Q: The target is the bacterial flagellar basal-body rod protein FlgC: MDFLSALRISSSGLAAERVRVNLASSNLANAESTRGPDGKPYKRLDPVLQAVPFGDQLASAAGGGEAMGVQVAQVRQAETAGRRVYDPSHPDADAQGFVTLPDVNPIHEVVNLMSASRAYDANASAVETLKTMAQRALDIAR

The starting minibinder is: MNIDWKAAAESPKAKRIALRVAKRIMSPEEFEAFRKNFIASTRKRIRELEAYKKTASPEEKKEVEKVIKGKREALEEAENA

Computed backbone of the complex, before any changes:
Amino acid sequence: MDFLSALRISSSGLAAERVRVNLASSNLANAESTRGPDGKPYKRLDPVLQAVPFGDQLASAAGGGEAMGVQVAQVRQAETAGRRVYDPSHPDADAQGFVTLPDVNPIHEVVNLMSASRAYDANASAVETLKTMAQRALDIAR
Amino acid sequence: MNIDWKAAAESPKAKRIALRVAKRIMSPEEFEAFRKNFIASTRKRIRELEAYKKTASPEEKKEVEKVIKGKREALEEAENA
Repeated sequence: MDFLSALRISSSGLAAERVRVNLASSNLANAESTRGPDGKPYKRLDPVLQAVPFGDQLASAAGGGEAMGVQVAQVRQAETAGRRVYDPSHPDADAQGFVTLPDVNPIHEVVNLMSASRAYDANASAVETLKTMAQRALDIAR
Repeated sequence: MNIDWKAAAESPKAKRIALRVAKRIMSPEEFEAFRKNFIASTRKRIRELEAYKKTASPEEKKEVEKVIKGKREALEEAENA
């Protein structure tokens, strides 16, 4: 894999991981939102990822461009019933004293957030390193 | 009443982590929208907990005050972000 291909892959990873951070952060911020504009609990947002071929960018490499970037194809609201929690003092509690919280597991969302944050940092470092190497290569060729 | 106060107390920590990561990685426009929603939802939750505290047992009041304190710290961090 040449360094231009690695730069493009790392850059597409930045965009994908940034979306993952945005969604996990939003899910965490709304994890206790029992009543949204439609009167229903907040619905978790999930990224739908897809591999994106870089074949046309890699055809010049002659090495068979099967390099794949990653992008977020769409953001989807989860279609789940939510979590029933016994909290009879909550203003949204039903007749049995239960509140329907969003189907957001804070522990899982923190893990997702930290994973996306670390992947973002790794891609950002790789992009910066590759940019520096490219600049040095240009300077040497002068 | 059997409220899982340990899980409730952990929510302020998770939200503060989200705020810090969001500030570092989101664009300025995305972060400002996130910050405004963070502040609004946290203020709403504090109001709900303050109302609950008025009817809580003495033991529950102590735990609720701890959760409220954590959420107020997260709120202040978001307001100054």

A: All structures and binding outcomes here are computed, not measured.

Q: The first variant combines A18L and S27Q. In the binder, A18 on helix 1 rests against target S25 and L28, while loop residue S27 grazes target R18. Do these swaps weaken the interaction?

A: Yes, they are predicted to weaken it severely, leaving no reliable bound structure. Leucine may be too large for the space alanine fills, though either swap could be responsible. The start remains the running best.

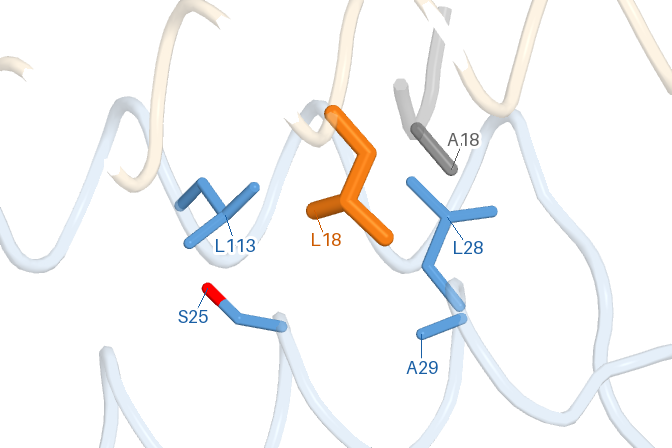
A18L beside target S25, L28, A29 and L113, with the old side chain gray, the new one orange and target residues blue. Each close-up shows one of several predicted models, with close polar atoms joined by dashes; the description keeps to bonds found in a majority of the models.

Q: On binder helix 2, S41 hydrogen-bonds to the backbone of target A29, and E48 lies against target H90 and P91. Is the S41T, E48H variant predicted to bind more strongly?

A: Yes, it appears to, and it becomes the running best. T41 keeps the backbone bond, while H48 keeps the packing and adds a hydrogen bond to target H90. Binder Y52 now meets target D87, although K15 loses its salt bridge to target E32, and I25 its backbone bond to target R18. The gains may outweigh those losses, but neither swap can take sole credit.

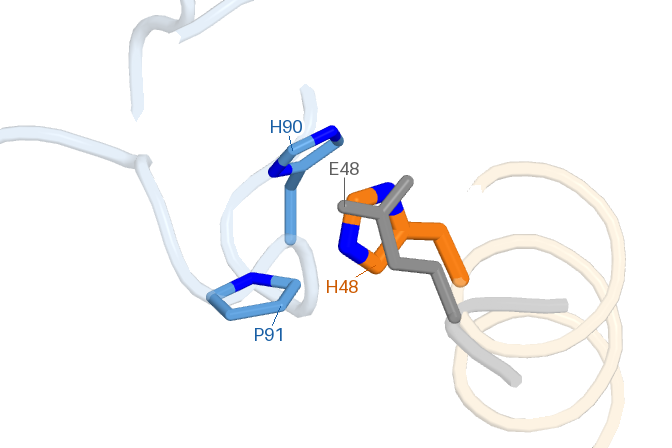
E48H beside target H90 and P91.

Q: Binder A14 on helix 1 skims target L28, P106 and V110, and T55 on helix 2 skims target S89. Is the A14V, T55Y variant predicted to be the better binder?

A: No, predicted worse. V14 packs against target L28 and V110, but Y55 finds no lasting partner and binder Y52 leaves target D87. Disturbing helix 2 may cost more than valine adds.

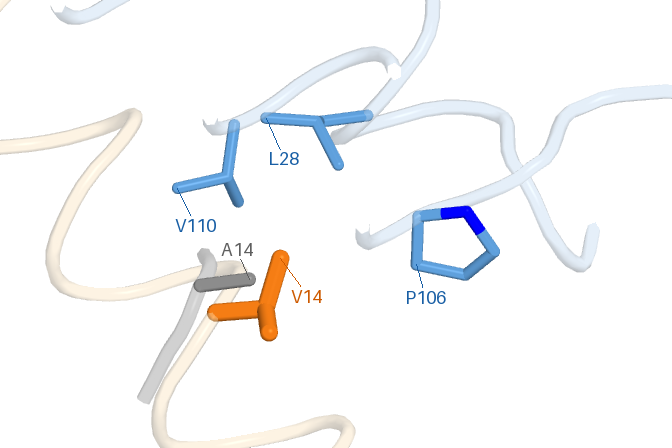
A14V among target L28, P106 and V110.

Q: Binder I25 on helix 1 nestles among target R18, V21, S117 and Y120, while K44 on helix 2 just reaches target R35. Is the I25L, K44R variant stronger than the running best, or weaker?

A: Much weaker in the prediction, with no dependable placement on the target. Leucine and isoleucine are the same size, so branching may matter here, unless K44R is the cause.

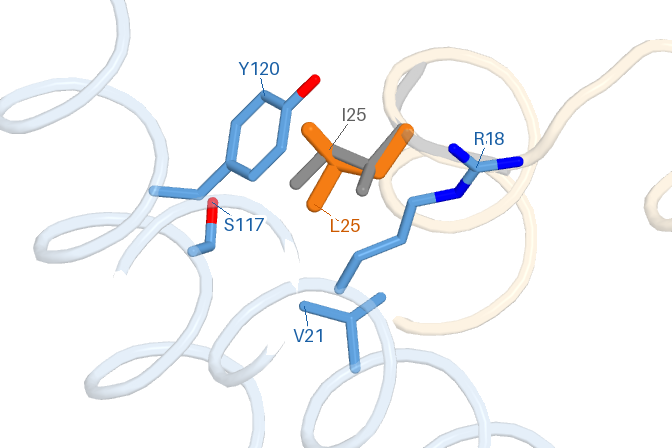
I25L, overlaid on the earlier pose, with target R18, V21, S117 and Y120.

Q: Binder A22 on helix 1 brushes target S25, and N37 on helix 2 hydrogen-bonds to target N30. Where does A22N with N37A stand relative to the running best?

A: Far behind, as computed, and without a convincing complex. Alanine cannot make that side-chain hydrogen bond, and asparagine may crowd position 22.

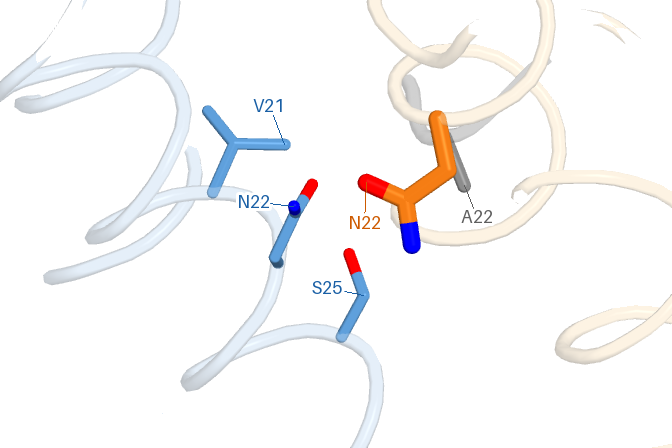
A22N, overlaid on the earlier pose, with target V21, N22 and S25.

Q: On helix 1, binder R24 hydrogen-bonds to target S117 and forms a salt bridge with target D121, while A18 sits against target S25 and L28. So if I introduce A18Y and R24Y, does binding go down?

A: Yes, predicted binding drops sharply, and no clear pose emerges. Tyrosine probably overfills position 18, and at 24 it lacks the positive charge that complements aspartate.

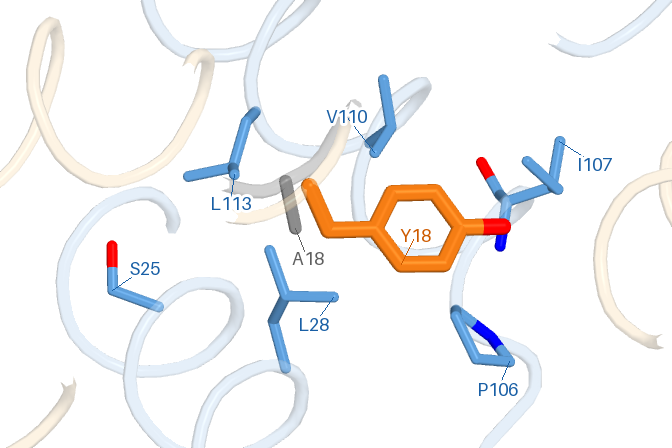
A18Y among target S25, L28, P106, V110 and L113.

Q: Binder K15 on helix 1 leans on target A29 and hydrogen-bonds to its backbone, and T55 lightly touches target S89. Do K15S and T55N together weaken the interaction?

A: Yes, greatly, according to the prediction, which leaves the binder's position uncertain. Serine is probably too short to replace lysine's bond, though T55N may contribute.

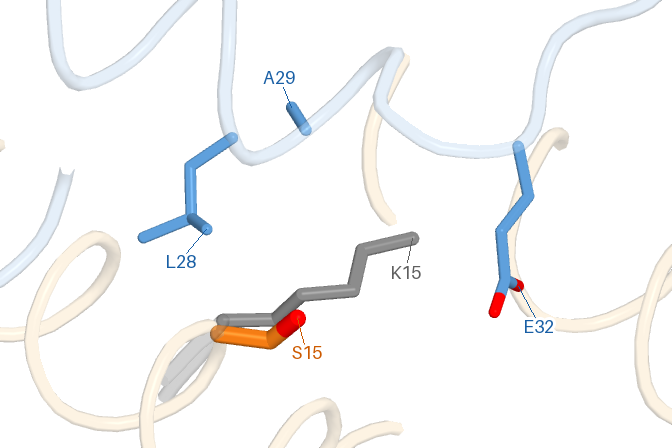
K15S near target L28, A29 and E32.

Q: Binder A18 faces target S25 and L28, and one turn along, binder V21 meets the target's own V21 and L113. Is the A18H, V21L variant predicted to bind more strongly?

A: No, it appears to bind far more weakly, with no trustworthy pose. Leucine, tyrosine and histidine at 18 all accompany large losses, suggesting a tight space, although each comes with another swap.

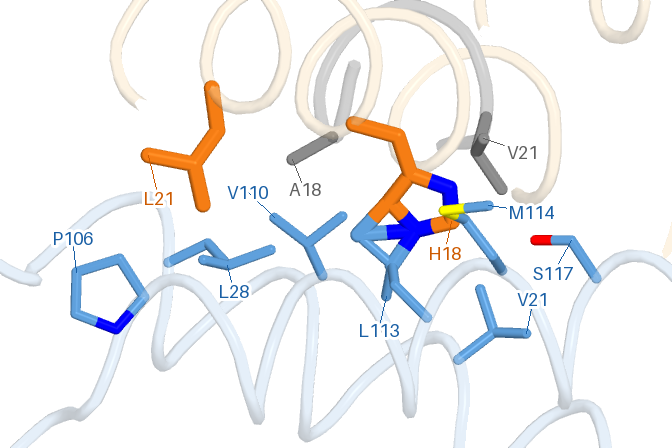
A18H and V21L among target V21, L28, V110, L113 and M114.

Q: A22M alone replaces the binder alanine that brushes target S25. Is this variant predicted to be the better binder?

A: No, predicted far worse, and its docking is unresolved. Together with the asparagine variant, this suggests that position 22 has little spare room despite its light contact.

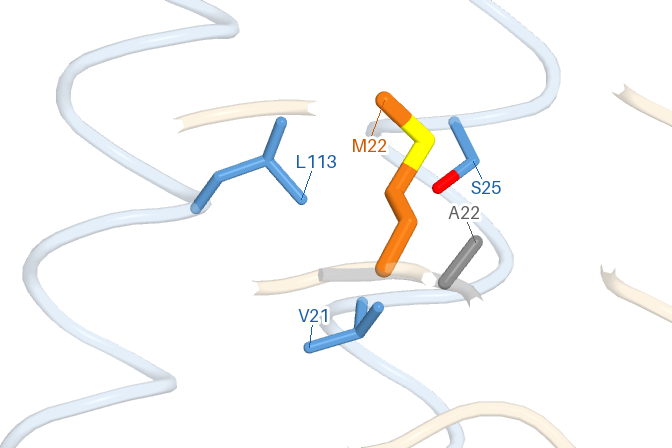
A22M near target V21, S25 and L113.

Q: M1S changes the binder's N-terminal loop residue, which only grazes target Y86. Which better describes this variant: stronger than the running best, or weaker?

A: A much stronger binder by prediction, so M1S is carried forward. S1 has no steady partner on the target, and binder R45 loses its salt bridge to target E32. The contacts don't explain the gain.

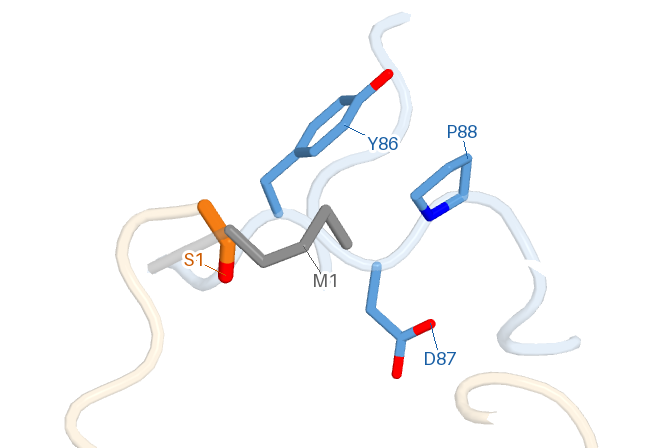
M1S near target Y86, D87 and P88.

Q: Binder I25 now lies against target V21, S117 and Y120, and N37 bonds to target N30. Where does I25W with N37M stand relative to the running best?

A: Far behind in predicted binding, with no credible bound arrangement. Tryptophan may be too bulky for this patch, and methionine gives up the amide that makes the hydrogen bond.

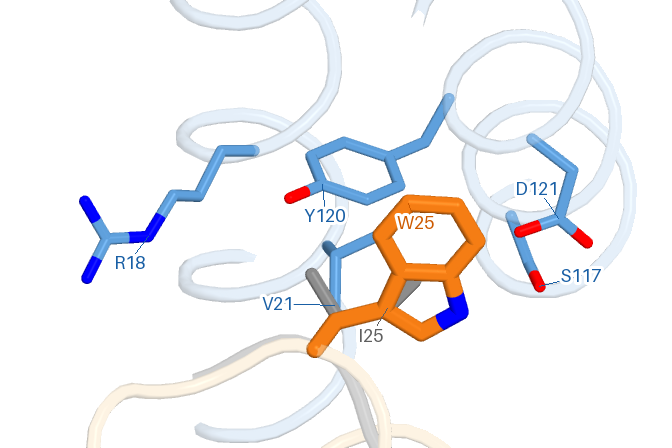
I25W, overlaid on the earlier pose, with target R18, V21, S117, Y120 and D121.

Q: On helix 1, binder S11 hydrogen-bonds to target E32, and I17 only skims target V110, L113 and M114. Do S11I and I17F weaken the interaction?

A: No, the modelled interaction tightens, making this the running best. I11 packs against target E32 and P106, and F17 settles onto target V110, L113 and M114. Binder E30 gains a hydrogen bond to target N22, F34 reaches target S26, and R45 regains its salt bridge. Covering more hydrophobic surface is a likely reason for the pair's advantage.

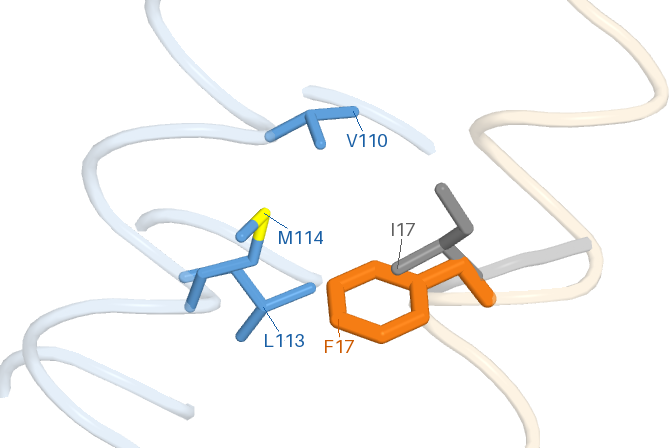
I17F against target V110, L113 and M114.

Q: Binder K15 holds target A29, and F17 covers that hydrophobic patch. Is the K15I, F17S variant predicted to bind more strongly?

A: No, it appears to bind more weakly. The binder adopts a different pose, with I15 against target M114 and S117, and S17 making no stable contact. Losing both the ring and lysine's hydrogen bond probably loosens helix 1.

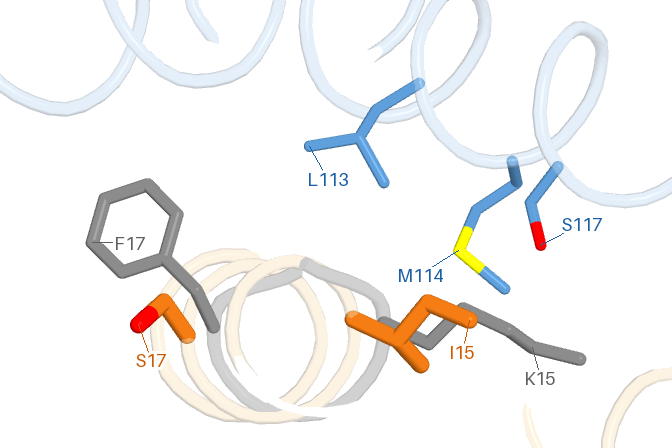
K15I and F17S, with the old binder overlaid on the new pose, near target L113, M114 and S117.

Q: Binder H48 now hydrogen-bonds to target D87 and rests on target H90 and P91. So if I restore glutamate with H48E, does binding go down?

A: No, predicted binding holds steady, and the running best keeps H48. E48 retains the packing and bonds to target H90, though it sits near the like charge of target D92. Histidine therefore seems dispensable in this background.

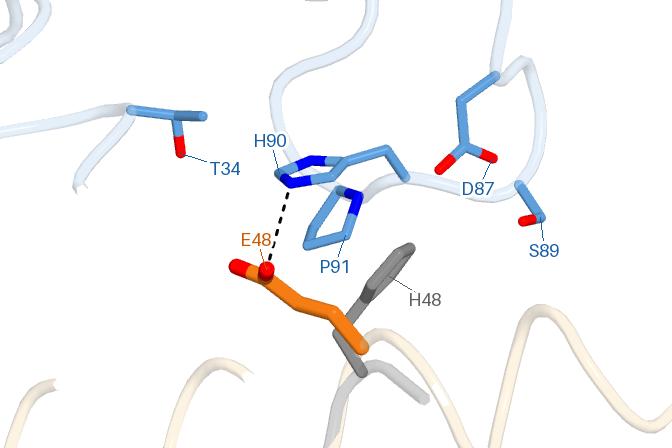
H48E near target D87, S89, H90 and P91.

Q: Binder M26, in the loop after helix 1, lies against target N22. Is the M26Y variant predicted to be the better binder?

A: No, predicted worse. Y26 keeps that contact and adds a hydrogen bond to it, and binder N2 and I3 reach target V85. However, binder V21 parts from target V21, while I25 and E30 lose their hydrogen bonds to target R18 and N22, respectively. The rigid ring may displace neighbours that flexible methionine accommodates.

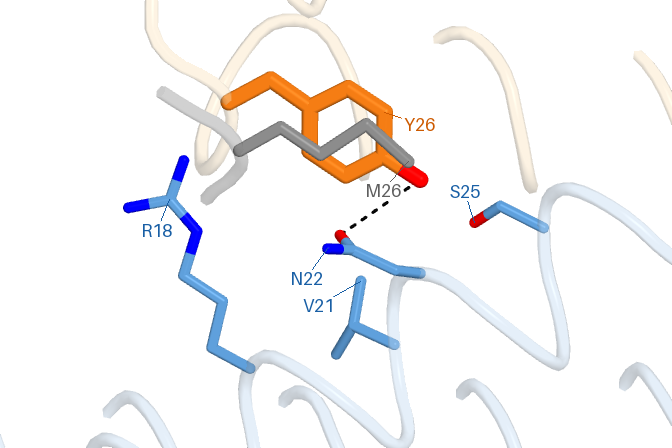
M26Y beside target R18, V21, N22 and S25.

Q: Binder I25 fits among target R18, V21, S117 and Y120, with its backbone bonded to that arginine, and H48 contacts target D87, H90 and P91. Is the I25G, H48S variant stronger than the running best, or weaker?

A: Far weaker, as modelled, with no well-defined complex. Both swaps remove packing surface, and glycine may also destabilize the end of helix 1.

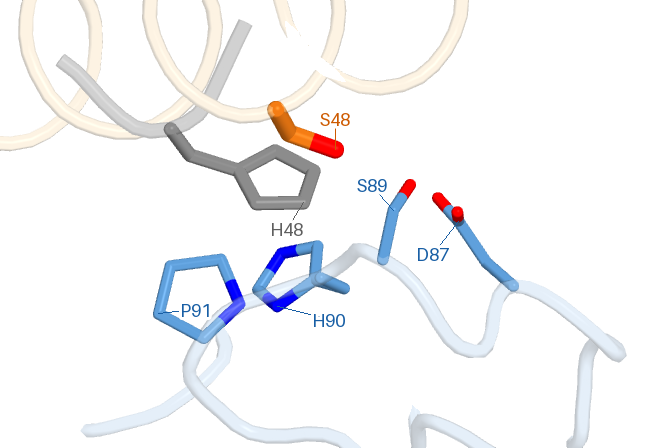
H48S near target D87, S89, H90 and P91.

Q: H48Y alone puts a larger ring where the binder's histidine meets target D87, H90 and P91. Where does this variant stand relative to the running best?

A: Level with it in the prediction, so H48 stays. Y48 preserves the packing and hydrogen-bonds to target D87 and S89. This target loop seems to accept varied side chains that can both pack and hydrogen-bond.

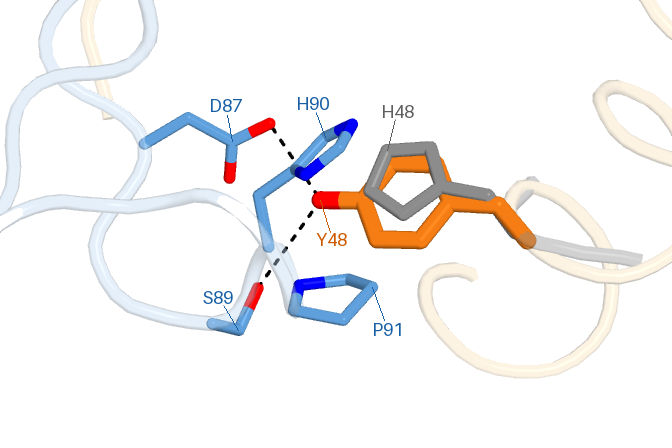
H48Y near target D87, S89, H90 and P91.

Q: Binder F17 lies on target V110, L113 and M114. So if I restore isoleucine with F17I, does binding go down?

A: Yes, predicted binding drops. The pose changes, and I17 meets target L28 instead. This single swap isolates the value of phenylalanine, whose broad ring probably holds helix 1 over the hydrophobic patch.

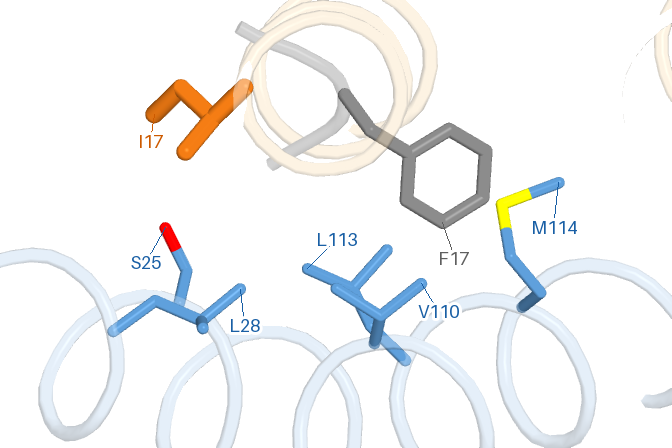
F17I among target S25, L28, V110, L113 and M114.

Q: Which design is best overall?

A: The one carrying M1S, S11I, I17F, S41T and E48H, which has a confidently modelled interface and is predicted to bind far better than the start: SNIDWKAAAEIPKAKRFALRVAKRIMSPEEFEAFRKNFIATTRKRIRHLEAYKKTASPEEKKEVEKVIKGKREALEEAENA

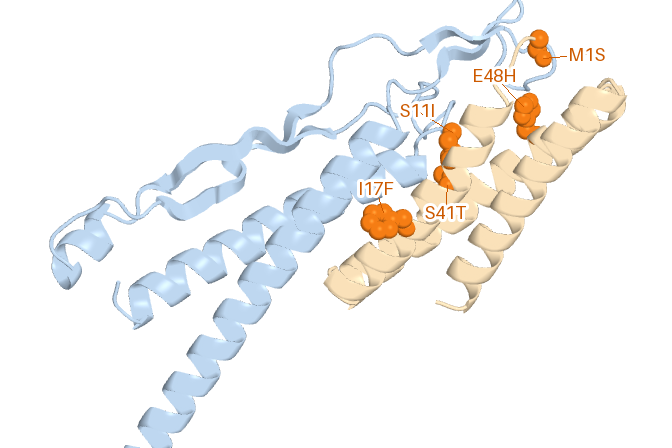
The final complex, with the target pale blue, the binder pale orange and side chains that differ from the start as orange spheres.

Q: What does this target want from a binder?

A: The predictions favor a closely fitted hydrophobic face on helix 1: phenylalanine at 17 over target V110, L113 and M114, valine at 21, isoleucine at 11 and 25, and small alanines at 18 and 22. Methionine is preferred to tyrosine at 26. Single swaps support the choices at 17, 22 and 26, while the others rest on paired swaps.

Polar contacts surround that face. Binder R24 pairs with target D121, R45 and K71 pair with target E32, K15 and T41 bond to the backbone of target A29, and E30 and N37 bond to target N22 and N30. Position 48 accepts histidine, glutamate or tyrosine, and serine is favored over methionine at 1 for unclear reasons.

The predictions argue against adding bulk at 18 or 22, removing the ring at 17, reshaping I25, or giving up the polar contacts of K15, R24 and N37.